Nanobody design against toxin HigB-1

The target is the bacterial toxin HigB-1: MIKSFADKRTAAIFVGYAVRGLPLQMQGRARAKLLAIDAAKRLDDLRVPPGNRLEALHGDRRGQHSIRINDQWRVCFEWRDGEAWHVEVADYH

The starting nanobody, numbered sequentially along its chain, is: QLQLVESGGGLVQAGGSMRLSCAASRNVIEFYLGWHRQAPGKQRELVAKIFSSRTHYADSVKGRFTISRDNTKNTVYLQMNSLKVEDTAVYYCAARDVVSRREYWGQGTQVTVSS

Predicted structure:
């Protein structure tokens, strides 16, 4: 279950509003990934489908995980006992 | 600042229906919205909450109460059907910012269910 978002644009995508300045095709895929994170009860639920490429992050994002939206975008989040915190759609060039 | 104002409370007979409204002073797209209630001498309890299309209900009201929202009017509703005497309480509208986690509360509206 998602408990908080890192920014307003990620929250807007989750609720189904189009965000100006972001690719529309990416936003639909991002919303599907956000819904999957919200429904997950355990972190390992997000290993399926394998295209999520669930991974623990390092460096400045240590303590976070990500799942893939596409080659350029990921959803980053903190996981705490069935809860997702500071959920962010992030540009990963 | 976010202000919340409840309306629609009052007296109703058991088995009856009532609809509560909560008007927000601004856009609430970024808020987790909900209704809580407090009966005399009891702790405040969650009744229902809504974010996006996701809803959650307390077991005591499941199947009888429905939470909904109208984003064009910045308003959240609680439709209460098959009311029981134990539903008598002050009902509060609540909002939580999904980024900052700050909470906002209305002043409450009294609902009294008579047998």
């Amino acid at each position: 279950m998602i408990k908080s978002f890192a920014d307003k644009r990620t929250a807007a995508i989750f609720v189904g509003y189009a965000v100006r300045g972001l690719p529309l095709q990416m936003q639909g895929r991002a919303r599907a990934k956000l819904l999957a994170i919200d429904a997950a009860k355990r972190l390992d639920d997000l290993r399926v489908p394998p295209g999520n490429r669930l991974e623990a992050l390092h460096g400045d994002r240590r303590g976070q995980h990500s799942i893939r939206i596409n080659d350029q975008w990921r959803v980053c989040f903190e996981w705490r006992d069935g809860e997702a915190w500071h959920v962010e759609v992030a540009d990963y060039h | 600042q976010l202000q919340l104002v409840e309306s629609g409370g009052g007296l109703v007979q058991a088995g009856g229906s009532m609809r509560l409204s909560c008007a927000a002073s601004r856009n609430v797209i970024e808020f987790y919205l909900g209704w809580h209630r407090q009966a005399p001498g009891k702790q405040r309890e969650l009744v229902a909450k809504i974010f996006s299309s996701r809803t959650h209900y307390a077991d005591s009201v499941k199947g009888r109460f429905t939470i909904s929202r109208d984003n064009t009017k910045n308003t959240v509703y609680l439709q209460m059907n098959s009311l029981k005497v134990e539903d008598t309480a002050v009902y509060y509208c609540a909002a939580r910012d999904v980024v900052s986690r700050r909470e906002y509360w209305g002043q409450g509206t009294q609902v009294t269910v008579s047998s």

All structures here, and the effect of every sequence change, are computed predictions rather than measurements.

The first step sets S52M against the parent sequence, the best design so far, and predicted binding is weaker. S52, in the binder's CDR2, rests against target F14 and V15. With methionine the binder cannot be placed reliably, so a lack of room for the longer side chain is only an inference. The change is dropped.

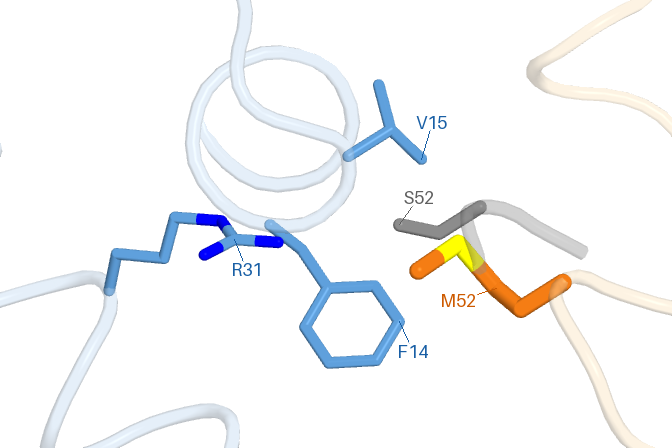
S52M near target F14, V15 and R31, with the old side chain gray, the new one orange and target residues blue. Each close-up shows one of several predicted models, with close polar atoms joined by dashes; the text follows the consensus of the predictions, so the two can differ.

The variant with F51Y and S52F shows a loss of predicted affinity. In the parent, CDR2 residue F51 meets a hydrophobic patch of target F5, F14 and V15, with S52 alongside. The variant has no dependable modelled position. The added hydroxyl or the extra ring may fit this patch poorly, and neither is kept.

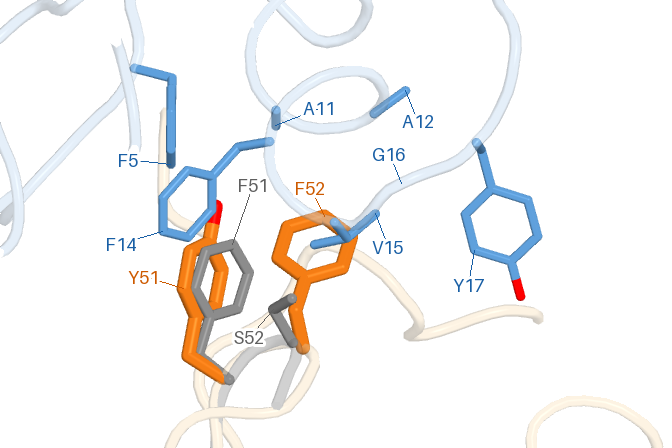
F51Y and S52F laid onto the parent's pose, near target F5, F14 and V15.

The binder is changed by Y32F, and a large enhancement of predicted binding follows. This CDR1 tyrosine has no consistent target contact, whereas phenylalanine lies against target K3. Without the hydroxyl, the ring may better suit the lysine's hydrocarbon stem. Although binder R54 loses its packing with target D38, Y32F enters the parent sequence.

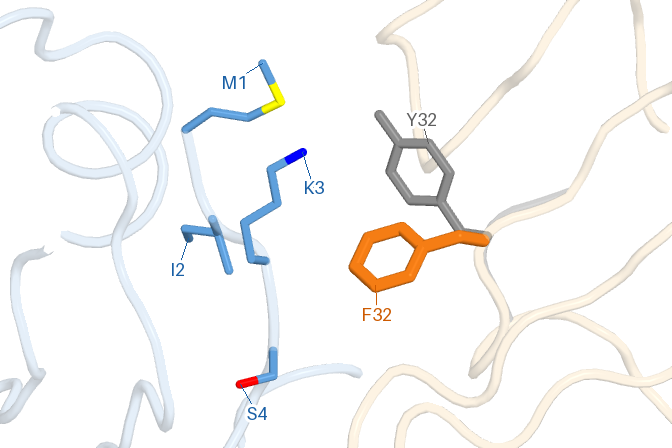
Y32F beside target M1, I2, K3 and S4.

V98A, in CDR3, is predicted to destabilize the complex. Like valine, alanine touches target F5 and forms a backbone-to-backbone hydrogen bond with it, so the local contacts do not explain the result. Elsewhere, binder R101 loses its hydrogen bond to the target K3 backbone and approaches the like-charged target R80. Valine stays.

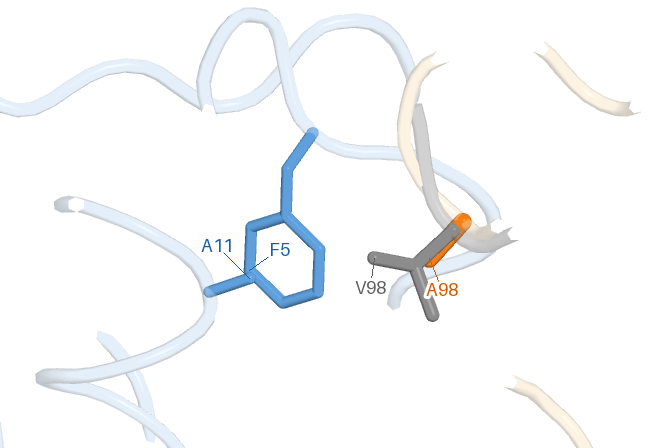
V98A beside target F5 and A11.

For V98W, computed binding is much weaker. No reliable bound arrangement emerges to compare with valine's contacts to target F5. Where two backbones run close enough to hydrogen bond, there is plausibly little space for an indole ring. The change is discarded.

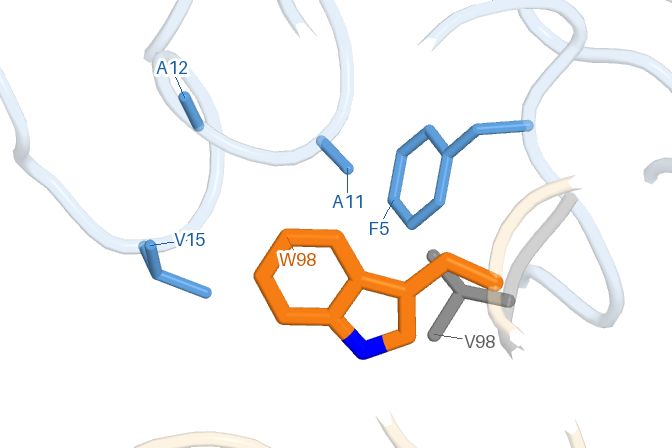
V98W with target F5, A11, A12 and V15.

Against the parent sequence, I29V with V98A is predicted to bind more weakly. In CDR1, V29 retains isoleucine's contacts with target V15 and Y17, and A98 still pairs with target F5. Binder E30 gains target A12, binder S52 loses target F14, and the hydrogen bond to the target K3 backbone passes from binder R101 to R96. V98A alone is already unfavorable in this parent, so I29V need not be responsible. Neither is adopted.

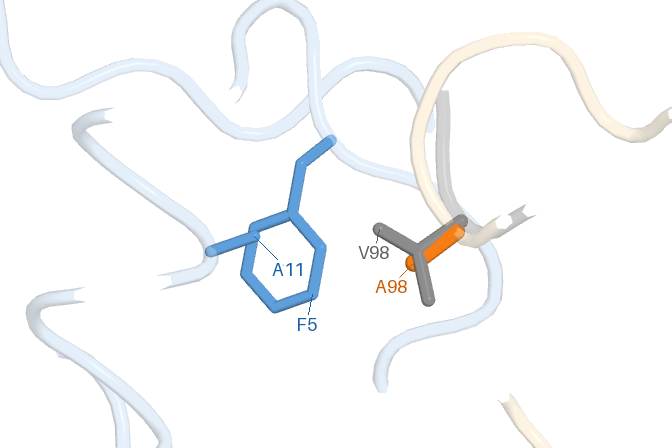
The V98A change of this pair, with target F5 and A11.

The R101K variant shows a large loss of predicted affinity. The CDR3 arginine lies along target S4 and W85 and hydrogen bonds to the target K3 backbone. Lysine keeps W85 and bonds to target H86, but gives up K3 and S4. Positive charge alone appears insufficient here, and arginine remains.

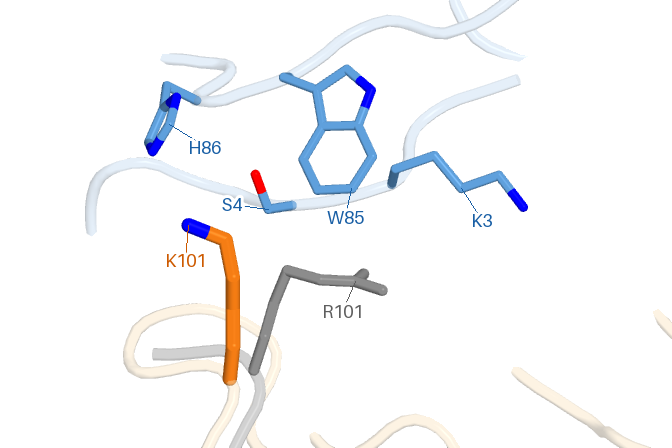
R101K among target K3, S4, W85 and H86.

The next step changes the binder by E30L and S53E, and predicted binding is greatly enhanced. In CDR1, E30 touches only target K8, while leucine also reaches target A11 and V15, a nonpolar helical surface that should suit it. In CDR2, S53 has no stable contact and glutamate just grazes target R31. The contacts point toward leucine, but this step cannot divide the credit. Both changes join the parent sequence.

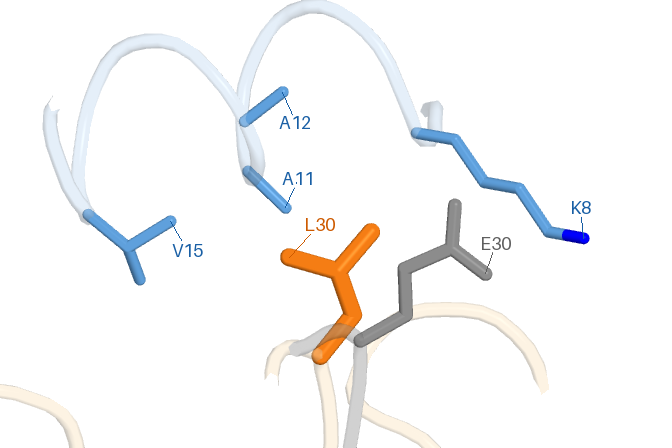
E30L with target K8, A11, A12 and V15.

R101Q leaves the predicted stability of the complex about unchanged. Glutamine holds on to target S4 but loses target W85 and the bond to the K3 backbone, which binder R96 now supplies. That compensation and the retained S4 contact may be why glutamine is tolerated where lysine is not, though the two are tried in different parents. The parent keeps R101.

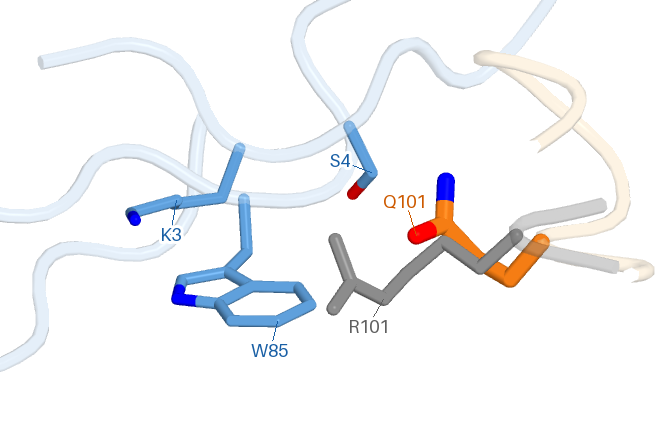
R101Q with target K3, S4 and W85.

For F51T with S52D, computed binding is much weaker. The parent's F51 covers target F5, F14 and V15, and its S52 touches F14, whereas the variant cannot be positioned with confidence. Removing an aromatic ring and placing a charge beside a hydrophobic patch could each be costly. Both changes are dropped.

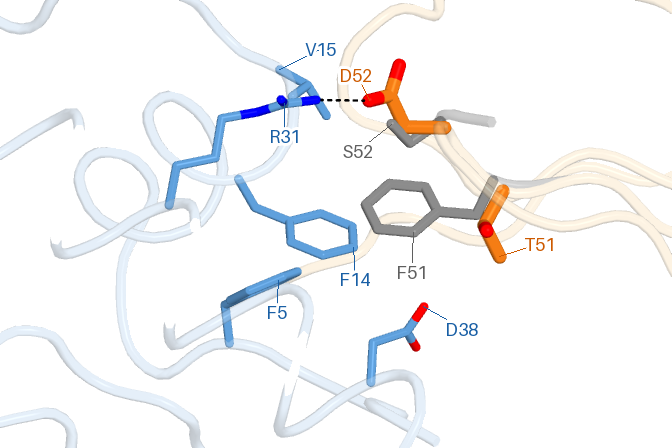
F51T and S52D with target F5, F14, V15, R31 and D38.

Compared with the parent sequence, I29V alone is about equivalent in predicted binding. Isoleucine contacts target V15 and Y17, and the shorter valine here reaches only Y17. The lost contact seems dispensable, perhaps because binder L30 and F51 also cover V15. Isoleucine is retained.

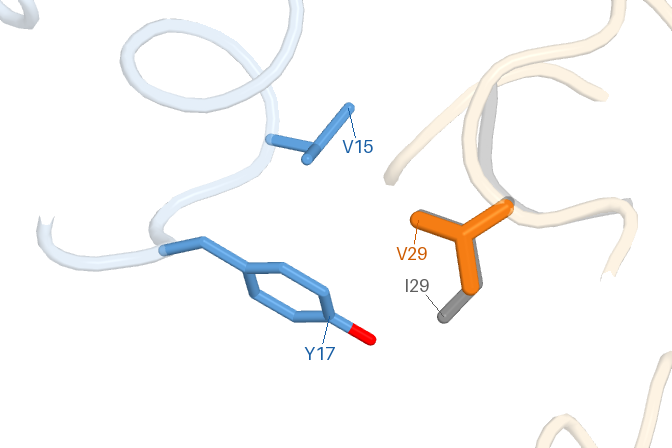
I29V beside target V15 and Y17.

The F32R variant shows a loss of predicted affinity. Phenylalanine rests against target K3, but arginine only brushes it, and binder V99 loses its contact with target F5. A positive side chain is probably a poorer neighbor for lysine than a nonpolar ring is. F32 stays.

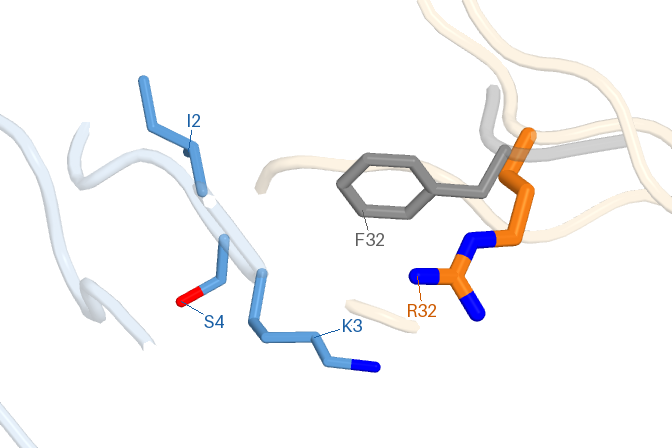
F32R beside target I2, K3 and S4.

The binder is changed by V98A again, now with L30 and E53 present, and essentially no net effect on predicted binding follows. Alanine preserves both interactions with target F5, although binder V99 loses touch with that residue. Binder R101 again nears target R80, and binder R96 takes over its bond to the target K3 backbone. The cost of alanine thus seems to depend on the surrounding sequence, in a way the contacts do not settle. The parent keeps valine.

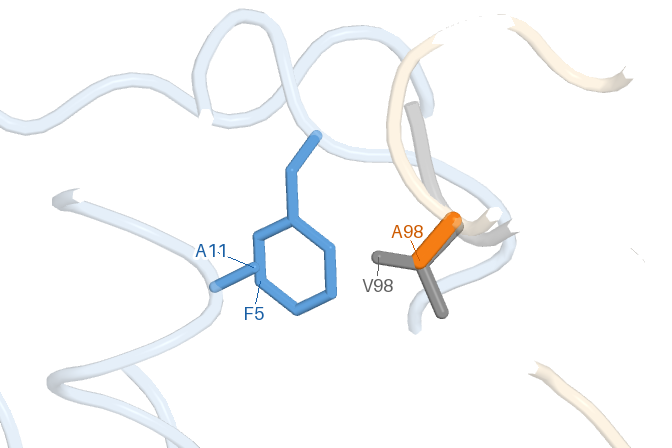
V98A with target F5 and A11.

R54Y, in CDR2, is predicted to destabilize the complex. Arginine lies against target D38 and forms a salt bridge with it, while tyrosine contacts target F14 and L35 instead. The new nonpolar contacts apparently do not repay the loss of the charge pair, and R54 is kept.

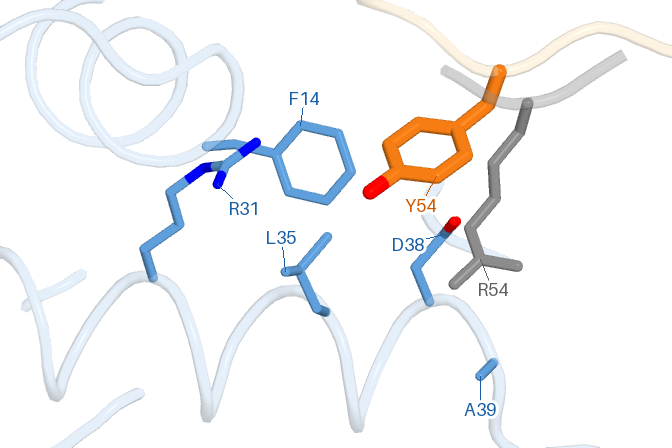
R54Y among target F14, R31, L35, D38 and A39.

For L30E with F32Y, computed binding is much weaker. Leucine's close fit with target K8, A11 and V15 gives way to glancing contacts with K8, A11 and A12. Tyrosine still lies against target K3 and even hydrogen bonds to the backbone of target I2 and K3, so its contacts show no obvious penalty. This variant differs from the start only by S53E, which suggests that E53 alone cannot sustain the earlier gains. Both reversions are discarded.

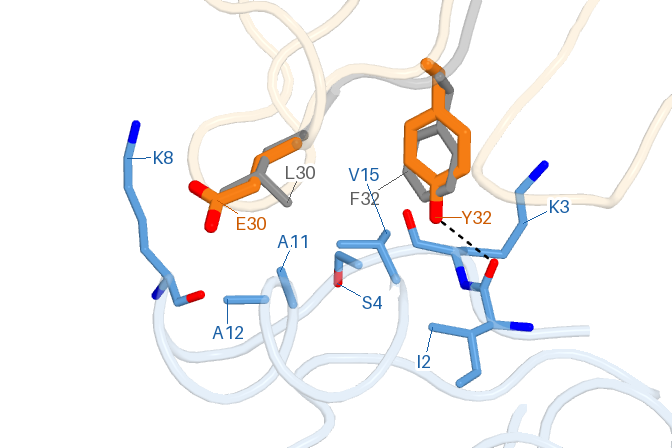
L30E and F32Y with target I2, K3, K8, A11, A12 and V15.

Against the parent sequence, V98L is predicted to bind far more weakly. Leucine maintains the interactions with target F5 and adds target A11, but CDR1 contacts shift: binder I29 loses target Y17, and binder L30 trades target K8 and V15 for A12. The larger side chain may crowd the neighboring loop, consistent with the tryptophan result. Valine remains.

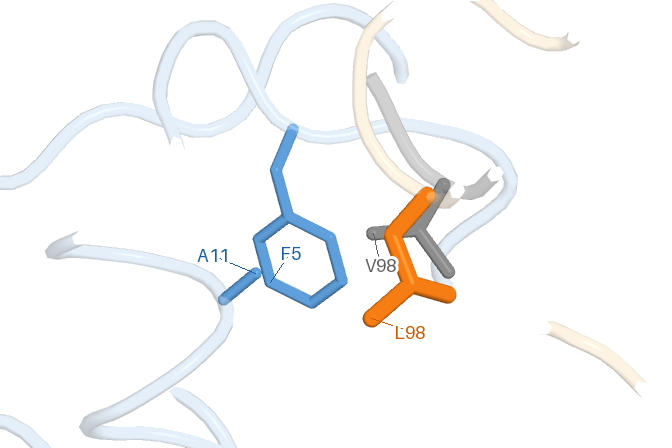
V98L beside target F5 and A11.

The best design overall carries E30L, Y32F and S53E, and is predicted to bind far better than the start, with a confidently modelled interface. Its sequence is: QLQLVESGGGLVQAGGSMRLSCAASRNVILFFLGWHRQAPGKQRELVAKIFSERTHYADSVKGRFTISRDNTKNTVYLQMNSLKVEDTAVYYCAARDVVSRREYWGQGTQVTVSS

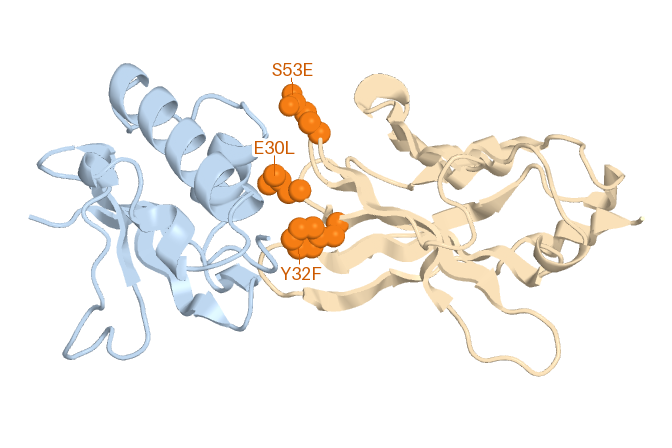
The whole final complex, with the target pale blue, the binder pale orange and the side chains changed by E30L, Y32F and S53E as orange spheres.

The predictions favor a binder that covers the nonpolar surface around target F5, A11, F14 and V15 while pairing with the backbone of the target's N-terminal segment. In CDR1, that means isoleucine or valine at 29 against target Y17, leucine at 30 along target K8, A11 and V15, and phenylalanine at 32 against target K3. In CDR2, they favor aromatic F51 and small S52 on the hydrophobic patch, and R54 for its salt bridge with target D38. Positions 30, 51 and 53 are only changed in pairs, so their individual contributions are less certain. In CDR3, position 98 calls for a compact side chain where its backbone bonds to target F5, with V99 alongside, and 101 suits arginine or, in the improved parent, glutamine against target S4.

The predictions disfavor bulk at binder positions 52 and 98, arginine or tyrosine at 32, tyrosine at 54, lysine at 101, and a more polar pair at 51 and 52 facing the target's hydrophobic patch.